User: The target is urease accessory protein UreF from Haemophilus influenzae: MAQTLNRSLTDLGALLHLVDPTLPIGGFNHSNGLETFVQQRVVESKATLEEYVQTQLLQNWIYNDGAYLSLAFDAMNEGNFDRLCELDWQLSATKVARESREGSFKLGVRLLKIFIRYETHALLTAYQKAIAEKRVQGYFPIVFAMVAQAMGLTKADTLYAFYYNAAVGVITNGVKLIPLSQMDGQDILFDLRGSLVQAVELSFDPDEEWLGAATLANDIRAMQHEVLYTRLYMS

The starting minibinder is: MSEEKAEAAKRLAEELEEGEIDPEEVVERAEAFGDDPEAAMFALILLRRTKVLSEEELTEVRRAIARGR

In silico complex, binder last:
Amino acid sequence: MAQTLNRSLTDLGALLHLVDPTLPIGGFNHSNGLETFVQQRVVESKATLEEYVQTQLLQNWIYNDGAYLSLAFDAMNEGNFDRLCELDWQLSATKVARESREGSFKLGVRLLKIFIRYETHALLTAYQKAIAEKRVQGYFPIVFAMVAQAMGLTKADTLYAFYYNAAVGVITNGVKLIPLSQMDGQDILFDLRGSLVQAVELSFDPDEEWLGAATLANDIRAMQHEVLYTRLYMS
Amino acid sequence: MSEEKAEAAKRLAEELEEGEIDPEEVVERAEAFGDDPEAAMFALILLRRTKVLSEEELTEVRRAIARGR
Repeated sequence: MAQTLNRSLTDLGALLHLVDPTLPIGGFNHSNGLETFVQQRVVESKATLEEYVQTQLLQNWIYNDGAYLSLAFDAMNEGNFDRLCELDWQLSATKVARESREGSFKLGVRLLKIFIRYETHALLTAYQKAIAEKRVQGYFPIVFAMVAQAMGLTKADTLYAFYYNAAVGVITNGVKLIPLSQMDGQDILFDLRGSLVQAVELSFDPDEEWLGAATLANDIRAMQHEVLYTRLYMS
Repeated sequence: MSEEKAEAAKRLAEELEEGEIDPEEVVERAEAFGDDPEAAMFALILLRRTKVLSEEELTEVRRAIARGR
């Protein structure tokens, strides 16, 4: 009984630490999506900001960052380092805009630097070395999954925390841009709890064939559009 | 996001909301957004707002956008 409670509380502590807003990993500036929708008056209220976050959760993040987090968590459970590298490369291909790529792997690299100080795990060490050798970029969803798994967190809690953290970021930006009150932002976050659970459920076992095909098709189209601009090979 | 695709997304959602087209035609026309991820998200937001499509039907729209790229 007492040992079970201690493990449960230290797991909660690890989860809270992993998403702590005071972590020195820097801010992610997603200036191009939400700002445009505010300018277009499509996102202009508490209700429409909530709708925007729900759409991002259920029609974007679960098929992109969330799916890769989920697969990376499985790869950690299996001890499959080559798979982790492969997932990093696939994620690199899905992030067409250079700013999105750099924002994500800067956060990932910094997150790994913090937690590798506390968690001895062979795959974390190997991944840090692979980043230094430029074999992988260290994207945030991948590193987030690796650190969470290494600390003994469950995949479900890890996905929830990831989506919660992403939602907080978008809501905070929306509160500033629209603008809304800080209390409006809290209302949205409270009301999103069901959507967050749904996002976890939908991304728990991603369909790799569909995800890879959709990712590849998007990249092929972006490559064709950007061949004139060489954006596919920008890092 | 191109102005042209932003207007196309608005028209698509309006036609769906007014009952001028059905979800199958939305799926077909959604392929046109495949080369503009921002316009694709814009369309998905507006289509969700209509309250006409289920979440599963919105996912079919997203899959069509992915295949049309």

Where do they meet?

Model: The site includes a largely hydrophobic patch at target Phe37, Val42, Val43 and Tyr52, bordered by polar Gln40 and Glu51, and extends past Gln59 to Tyr63 and Trp210. Binder helices 3 and 4 supply most contacts. All structures and binding outcomes here are predictions, not measurements.

User: Taking that binder as the parent sequence, what do Gly34 to Ala and Ile45 to His do?

Model: Loop residue Gly34 has no stable contact; Ile45, in helix 3, touches target Phe37, Tyr52 and Thr55. The pair is predicted to boost binding greatly and enters the parent sequence. His45 trades target Thr55 for Val42, Val43 and Glu51, and hydrogen-bonds to Val42's backbone. A modest, flat ring may suit this patch, though Ala34, still without a partner, could help by stiffening the loop.

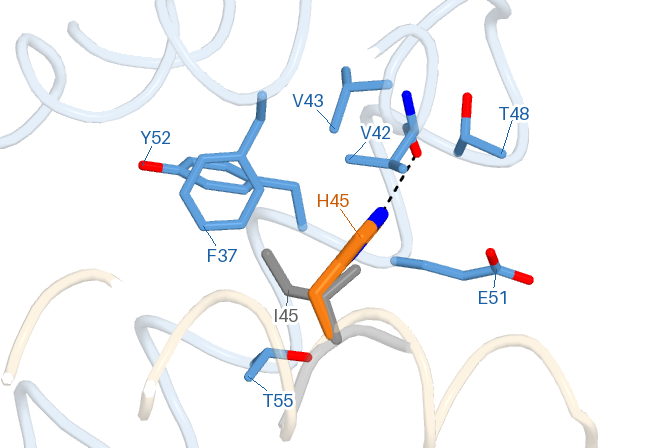
Ile45 to His, old side chain gray and new orange, with target residues including Phe37, Val42 and Tyr52 in blue. Here and below, any dashes link polar atoms that lie close in one sampled model; only those that persist from model to model count as bonds in the text.

User: What about Pro37 to Val and Leu58 to Ser?

Model: Pro37 in helix 3 grazes target Asp219, and Leu58 in helix 4 grazes target Gln59. This round is predicted to diminish binding sharply. No reliable placement emerges, so contacts cannot explain why.

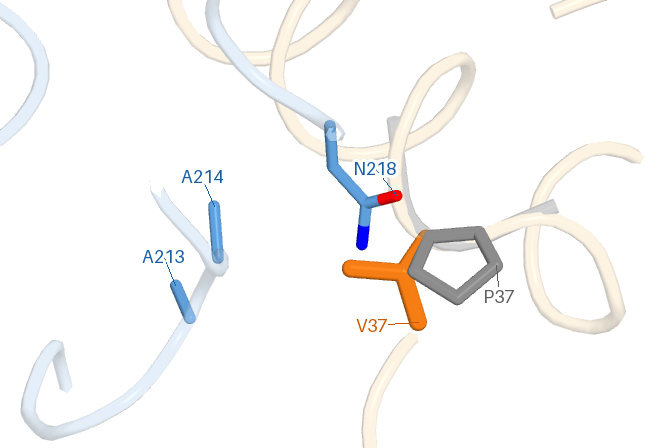
Pro37 to Val near target Ala213, Ala214 and Asn218, with the old binder overlaid on the new pose.

User: And His45 to Ile, Arg62 to Ser and Arg69 to Ser?

Model: His45 occupies the hydrophobic patch, Arg62 in helix 4 contacts target Gln59, Tyr63 and Ala214, and terminal Arg69 brushes target Thr215. Binding is predicted to diminish greatly. The binder shifts, Ile45 resumes its earlier contacts, Ser62 keeps only target Gln59, and Ser69 meets target Ala217 and Asn218. Losing both the ring and arginine's reach may be responsible.

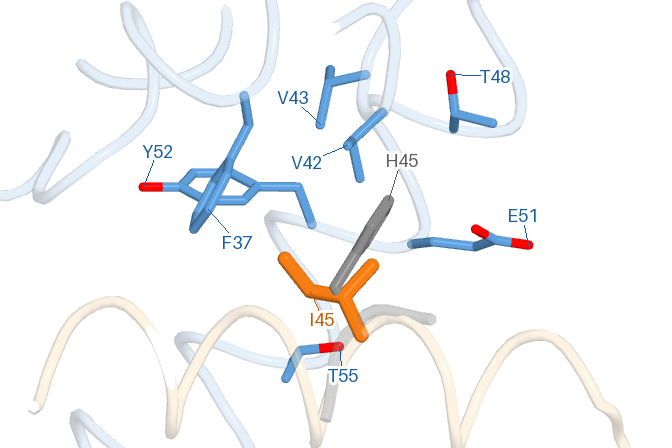
His45 to Ile among target Phe37, Tyr52 and Thr55.

User: How about His45 to Phe with Arg63 to Lys?

Model: His45 hydrogen-bonds to target Val42, while Arg63 in helix 4 rests against target Trp210. Predicted binding is essentially unchanged, so the parent sequence stays. Both replacements keep the same neighbours. Phe45 cannot make histidine's hydrogen bond, which suggests that ring shape matters more than that bond.

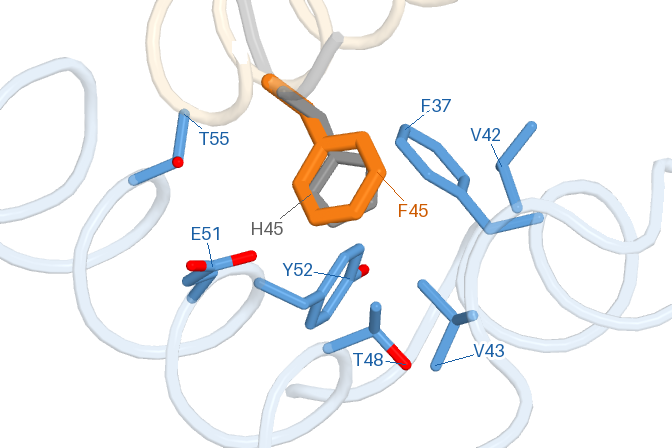
His45 to Phe beside target Phe37, Val42 and Tyr52.

User: What if Met41 to Asn and Phe42 to Tyr accompany His45 to Phe?

Model: Near His45 and its patch, Met41 touches target Thr55, Gln56 and Asn60, and Phe42 touches target Phe37, Gln40 and Val42. These helix 3 substitutions are predicted to diminish binding strongly. Both rings retain their neighbours, while Asn41 meets target Phe37 and hydrogen-bonds to Gln56 but leaves Thr55 and Asn60. The short, polar asparagine or tyrosine's added hydroxyl may be costly to bury.

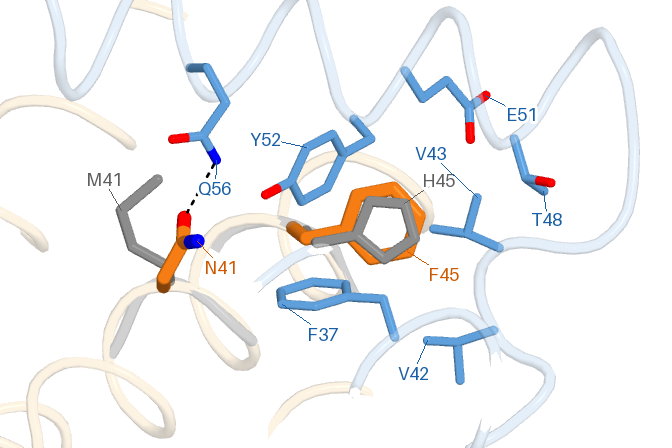
His45 to Phe and Met41 to Asn, with target Phe37, Tyr52 and Gln56.

User: Consider Pro37 to Phe, Arg49 to Met and Arg62 to Trp.

Model: Pro37 skims target Asp219; Arg49, in helix 3, and Arg62 hydrogen-bond to the target backbone at Val42 and Gln59, respectively. The combination is predicted to diminish binding severely. The binder's position becomes uncertain, leaving lost arginine bonds and added bulk as guesses at the cause.

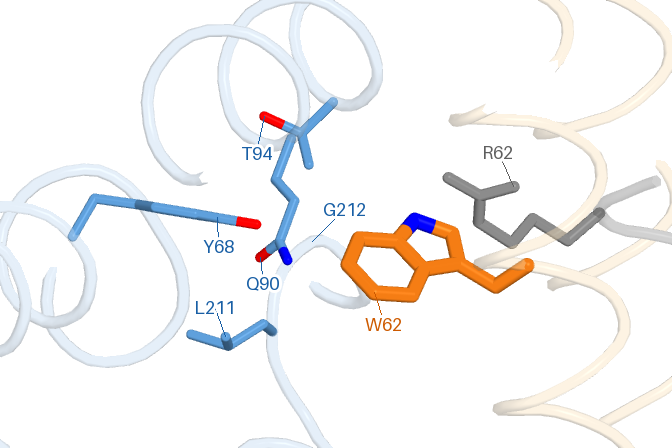
Arg62 to Trp near target Tyr68, Gln90 and Leu211, with the old binder superimposed on the new pose.

User: What happens with Met41 to Leu and His45 to Phe?

Model: Met41 spans target Thr55, Gln56 and Asn60, and His45 fills the patch. The pair is predicted to diminish binding slightly. Phe45 preserves the ring packing, but Leu41 touches only target Phe37 and Gln56. Since Phe45 is tolerated in another combination, leucine's shorter reach is the likelier cost.

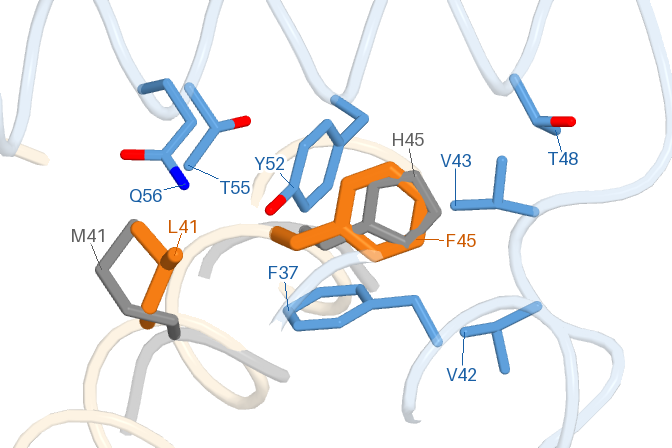
His45 to Phe and Met41 to Leu, with target Phe37, Thr55 and Gln56.

User: And Glu38 to Val, His45 to Val and Thr59 to Tyr?

Model: Glu38 in helix 3 hydrogen-bonds to target Thr36, His45 to target Val42, and Thr59 in helix 4 to target Gln59. This round is predicted to diminish binding. In a shifted pose, Val38 touches target Gly33 and Thr36, Val45 only target Phe37 and Thr55, and Tyr59 reaches target Tyr63 and Trp210. Valine probably underfills the patch, though any of the three could contribute.

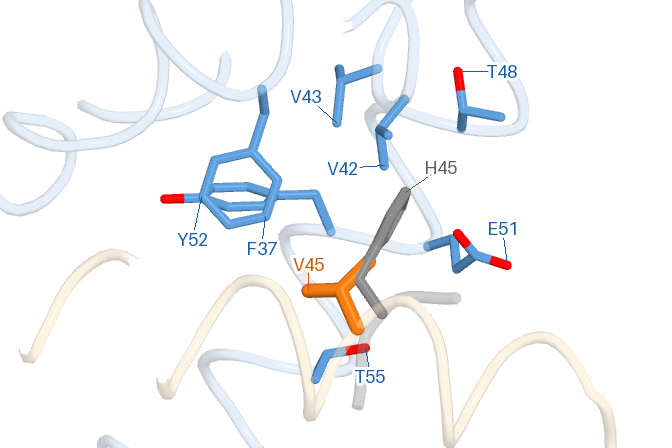
His45 to Val amid target Phe37, Val42 and Thr55.

User: What about Val27 to Lys, Arg49 to His and Arg63 to Lys?

Model: Val27 in helix 2 has no lasting contact, Arg49 meets target Val42 and Thr48, and Arg63 meets target Trp210. Together the substitutions are predicted to boost binding, and all join the parent sequence. His49 hydrogen-bonds to target Glu51, Lys63 stays against Trp210, and Lys27 remains unengaged. The new bond may help, but its effect is not isolated.

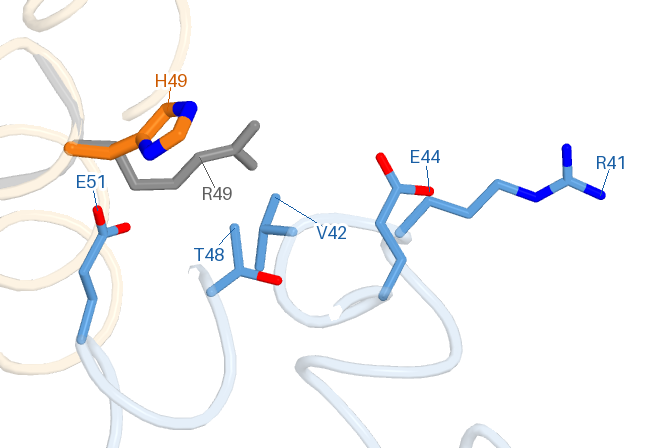
Arg49 to His near target Val42, Thr48 and Glu51.

User: How do His45 to Trp, Arg62 to Thr and Arg69 to Thr fare?

Model: His45 sits in the patch, Arg62 lies against target Gln59 and Tyr63, and Arg69 grazes target Asn218. Binding is predicted to diminish sharply. Trp45 adds target Thr48 and Thr55, Thr69 gains target Leu216 and Asp219, and Thr62 loses Tyr63. Binder Lys10 and Phe42 also release target Gln40, so the larger ring may disturb its neighbours, or arginine's reach may be missed.

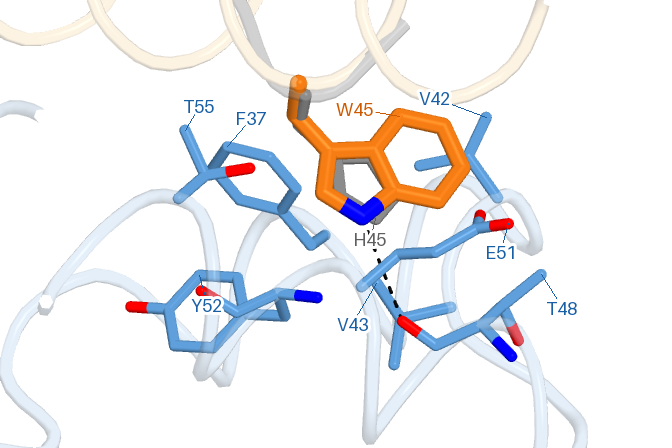
His45 to Trp among target Phe37, Thr48 and Tyr52.

User: And His45 to Tyr, Lys63 to Arg and Ala66 to Met?

Model: His45 holds the patch, while Lys63 and Ala66 in helix 4 touch target Trp210. Predicted binding stays about level, and the parent sequence is retained. Tyr45 and Arg63 preserve the old contacts, and Met66 adds target Ala213 and Ala214 without evident net benefit. Another single ring apparently fits position 45.

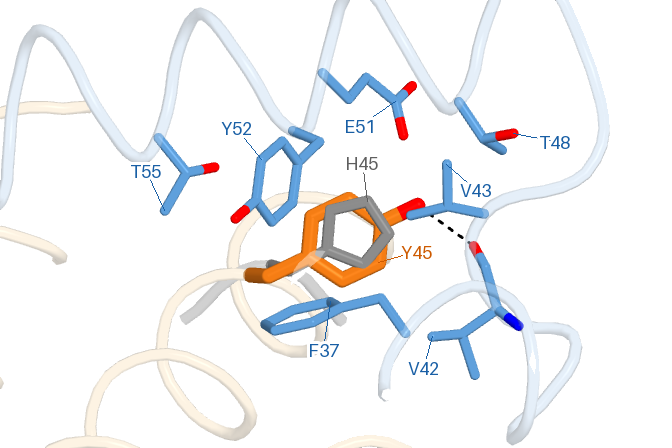
His45 to Tyr beside target Val42, Glu51 and Tyr52.

User: What follows from His45 to Val, Glu55 to His and Arg62 to Glu?

Model: His45 contacts the patch; Glu55 in helix 4 touches target Leu58 and, like Arg62, hydrogen-bonds to target Gln59. The set is predicted to diminish binding greatly. No dependable pose results, perhaps because both contact helices lose anchors at once.

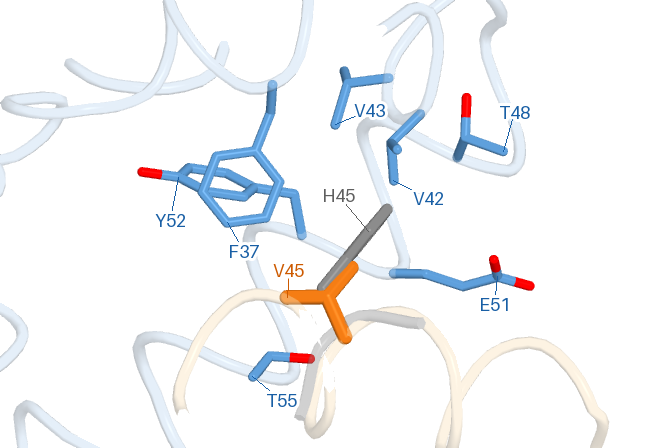
His45 to Val with target Phe37, Val42 and Tyr52.

User: How about Leu44 to Ile and Thr59 to Tyr?

Model: Leu44 in helix 3 brushes target Thr55 and Gln59, and Thr59 hydrogen-bonds to that glutamine. These substitutions are predicted to diminish binding strongly. Ile44 settles against both neighbours, but Tyr59 exchanges its bond for contact with target Tyr63, and binder Met41 loses target Gln56 and Asn60. The new packing seems to displace more useful interactions.

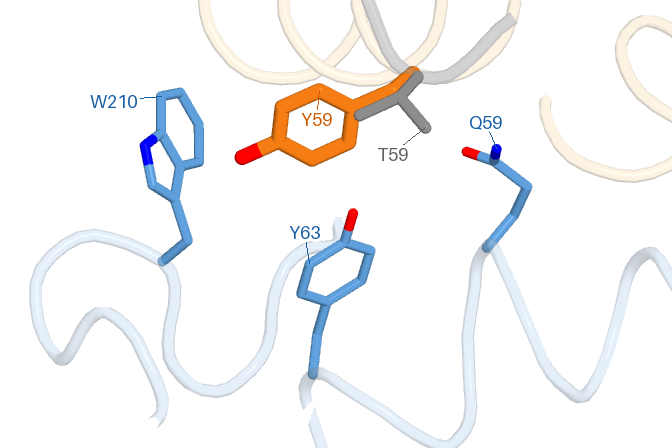
Thr59 to Tyr near target Gln59, Tyr63 and Trp210.

User: Consider Glu3 to Gln, Phe42 to His and Thr59 to Asn.

Model: Glu3 in helix 1 hydrogen-bonds to target Gln40, Phe42 covers target Phe37, Gln40 and Val42, and Thr59 bonds to target Gln59. Binding is predicted to diminish steeply. His42 gains a hydrogen bond to target Gln40 and Asn59 one to target Tyr63, yet binder Gln3 and Lys10 lose Gln40. The new bonds may not repay those lost, and position 42 may prefer a nonpolar side chain.

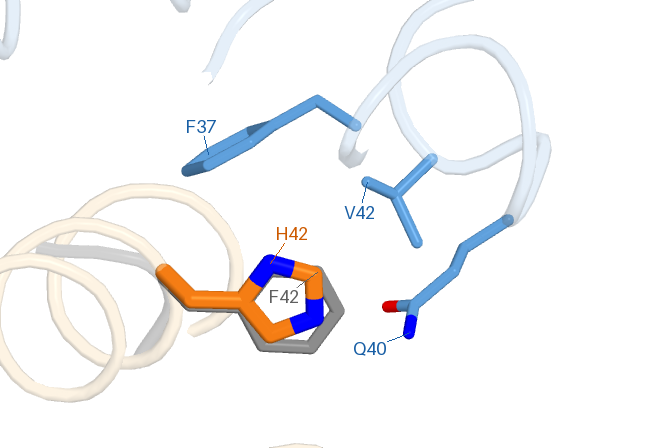
Phe42 to His against target Phe37, Gln40 and Val42.

User: What do Ala6 to Arg, Phe42 to Tyr and Glu55 to Asp do?

Model: Ala6 in helix 1 skims target Gln40, which Phe42 also touches, and Glu55 contacts target Leu58 and Gln59. This round is predicted to diminish binding greatly. Arg6 bonds to Gln40 as binder Lys10 lets go, and Tyr42 keeps its neighbours. Asp55 merely grazes target Gln198, and binder Thr59 also loses Gln59. Aspartate may be too short, though the other substitutions could share the cost.

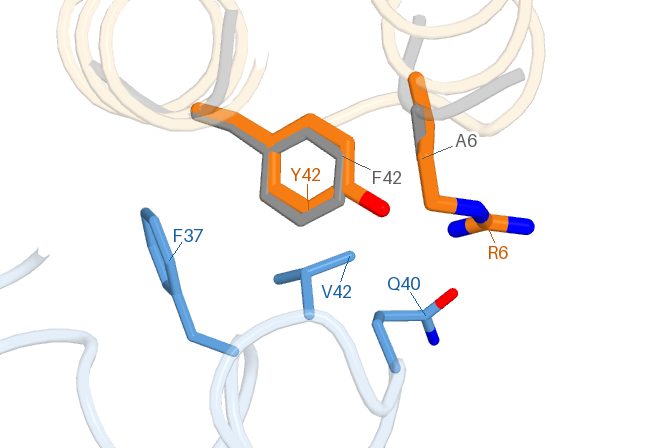
Phe42 to Tyr and Ala6 to Arg around target Phe37, Gln40 and Val42.

User: And His45 to Ile with Ala66 to Trp?

Model: His45 lies in the patch and Ala66 against target Trp210. The pair is predicted to diminish binding severely. Trp66 spreads onto target Glu209, Leu211 and Ala214, but Ile45 gives up target Val42, Val43 and Glu51. Extra loop contact apparently cannot replace the ring, and tryptophan's bulk may itself interfere.

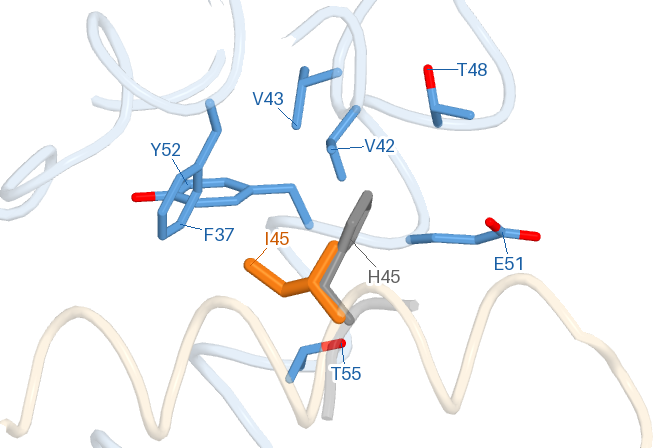
His45 to Ile beside target Val42, Val43 and Glu51.

User: What about Leu58 to Lys and Arg67 to Met?

Model: From helix 4, Leu58 touches target Gln59 and Arg67 target Trp210. Binding is predicted to diminish sharply, with no trustworthy placement to inspect. Serine at 58 accompanies a similar result, hinting that leucine supports the binder's fold, but neither substitution appears alone.

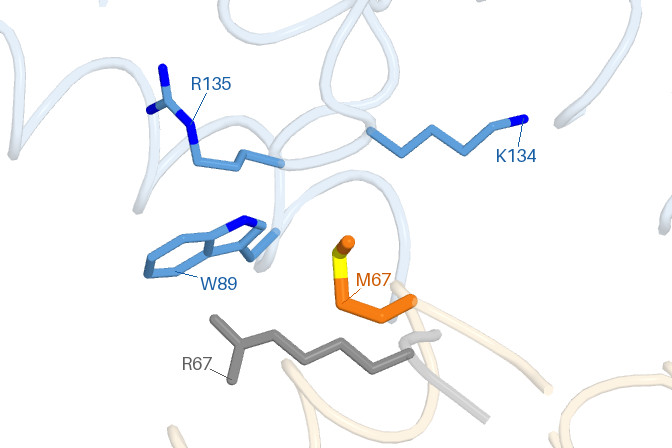
Arg67 to Met near target Trp89, Lys134 and Arg135, with the old binder overlaid on the new pose.

User: How do Glu31 to Lys, Phe42 to Met and Ser54 to Asp fare?

Model: Glu31 in helix 2 and Ser54 in a loop lack persistent contacts; Phe42 touches target Phe37, Gln40 and Val42. The trio is predicted to boost binding slightly and is carried forward. Met42 keeps those neighbours, binder Lys10 adds a bond to Gln40's backbone, and binder His45 reaches target Thr48. Flexible methionine may allow closer seating, although Lys31 and Asp54, still unengaged, could act indirectly.

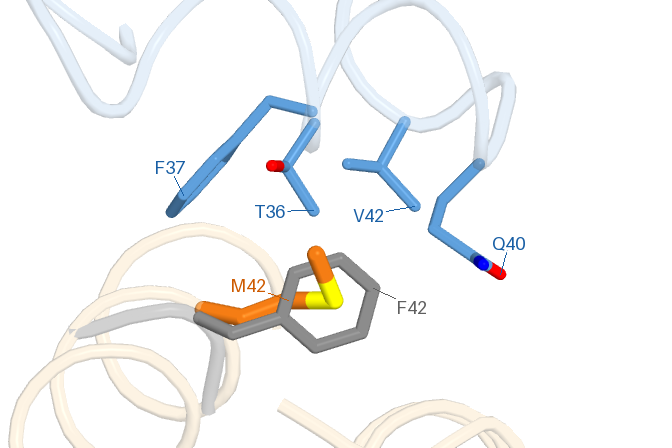
Phe42 to Met with target Thr36, Phe37, Gln40 and Val42.

User: Which design is best overall?

Model: The one combining Lys27, Lys31, Ala34, Met42, His45, His49, Asp54 and Lys63, a set predicted to boost binding greatly over the start, with a confidently modelled interface: MSEEKAEAAKRLAEELEEGEIDPEEVKERAKAFADDPEAAMMALHLLRHTKVLDEEELTEVRKAIARGR

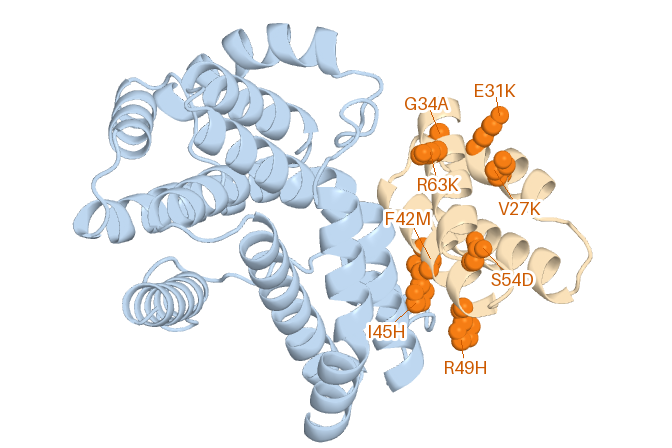
The final complex, target pale blue and binder pale orange, with side chains that differ from the start as orange spheres.

User: What does this target want from a binder?

Model: Because substitutions come in groups, individual preferences are inferences. On helix 3, the predictions favor a single aromatic ring at position 45 against target Phe37, Val42, Val43 and Tyr52: histidine, with phenylalanine or tyrosine apparently comparable. Around it they favor long, flexible Met41, nonpolar methionine or phenylalanine at 42, and His49 bonding to target Glu51.

On helix 4, they favor keeping Glu55, Thr59 and Arg62 as hydrogen-bond partners for target Gln59, hydrophobic Leu58, and lysine or arginine at 63 against target Trp210. On helix 1, Glu3 and Lys10 hold target Gln40.

They disfavor designs with isoleucine, valine or tryptophan at 45, polar replacements at 41 or 42, or substitutions at Pro37, along with those that gain peripheral contacts while giving up the central packing and hydrogen bonds.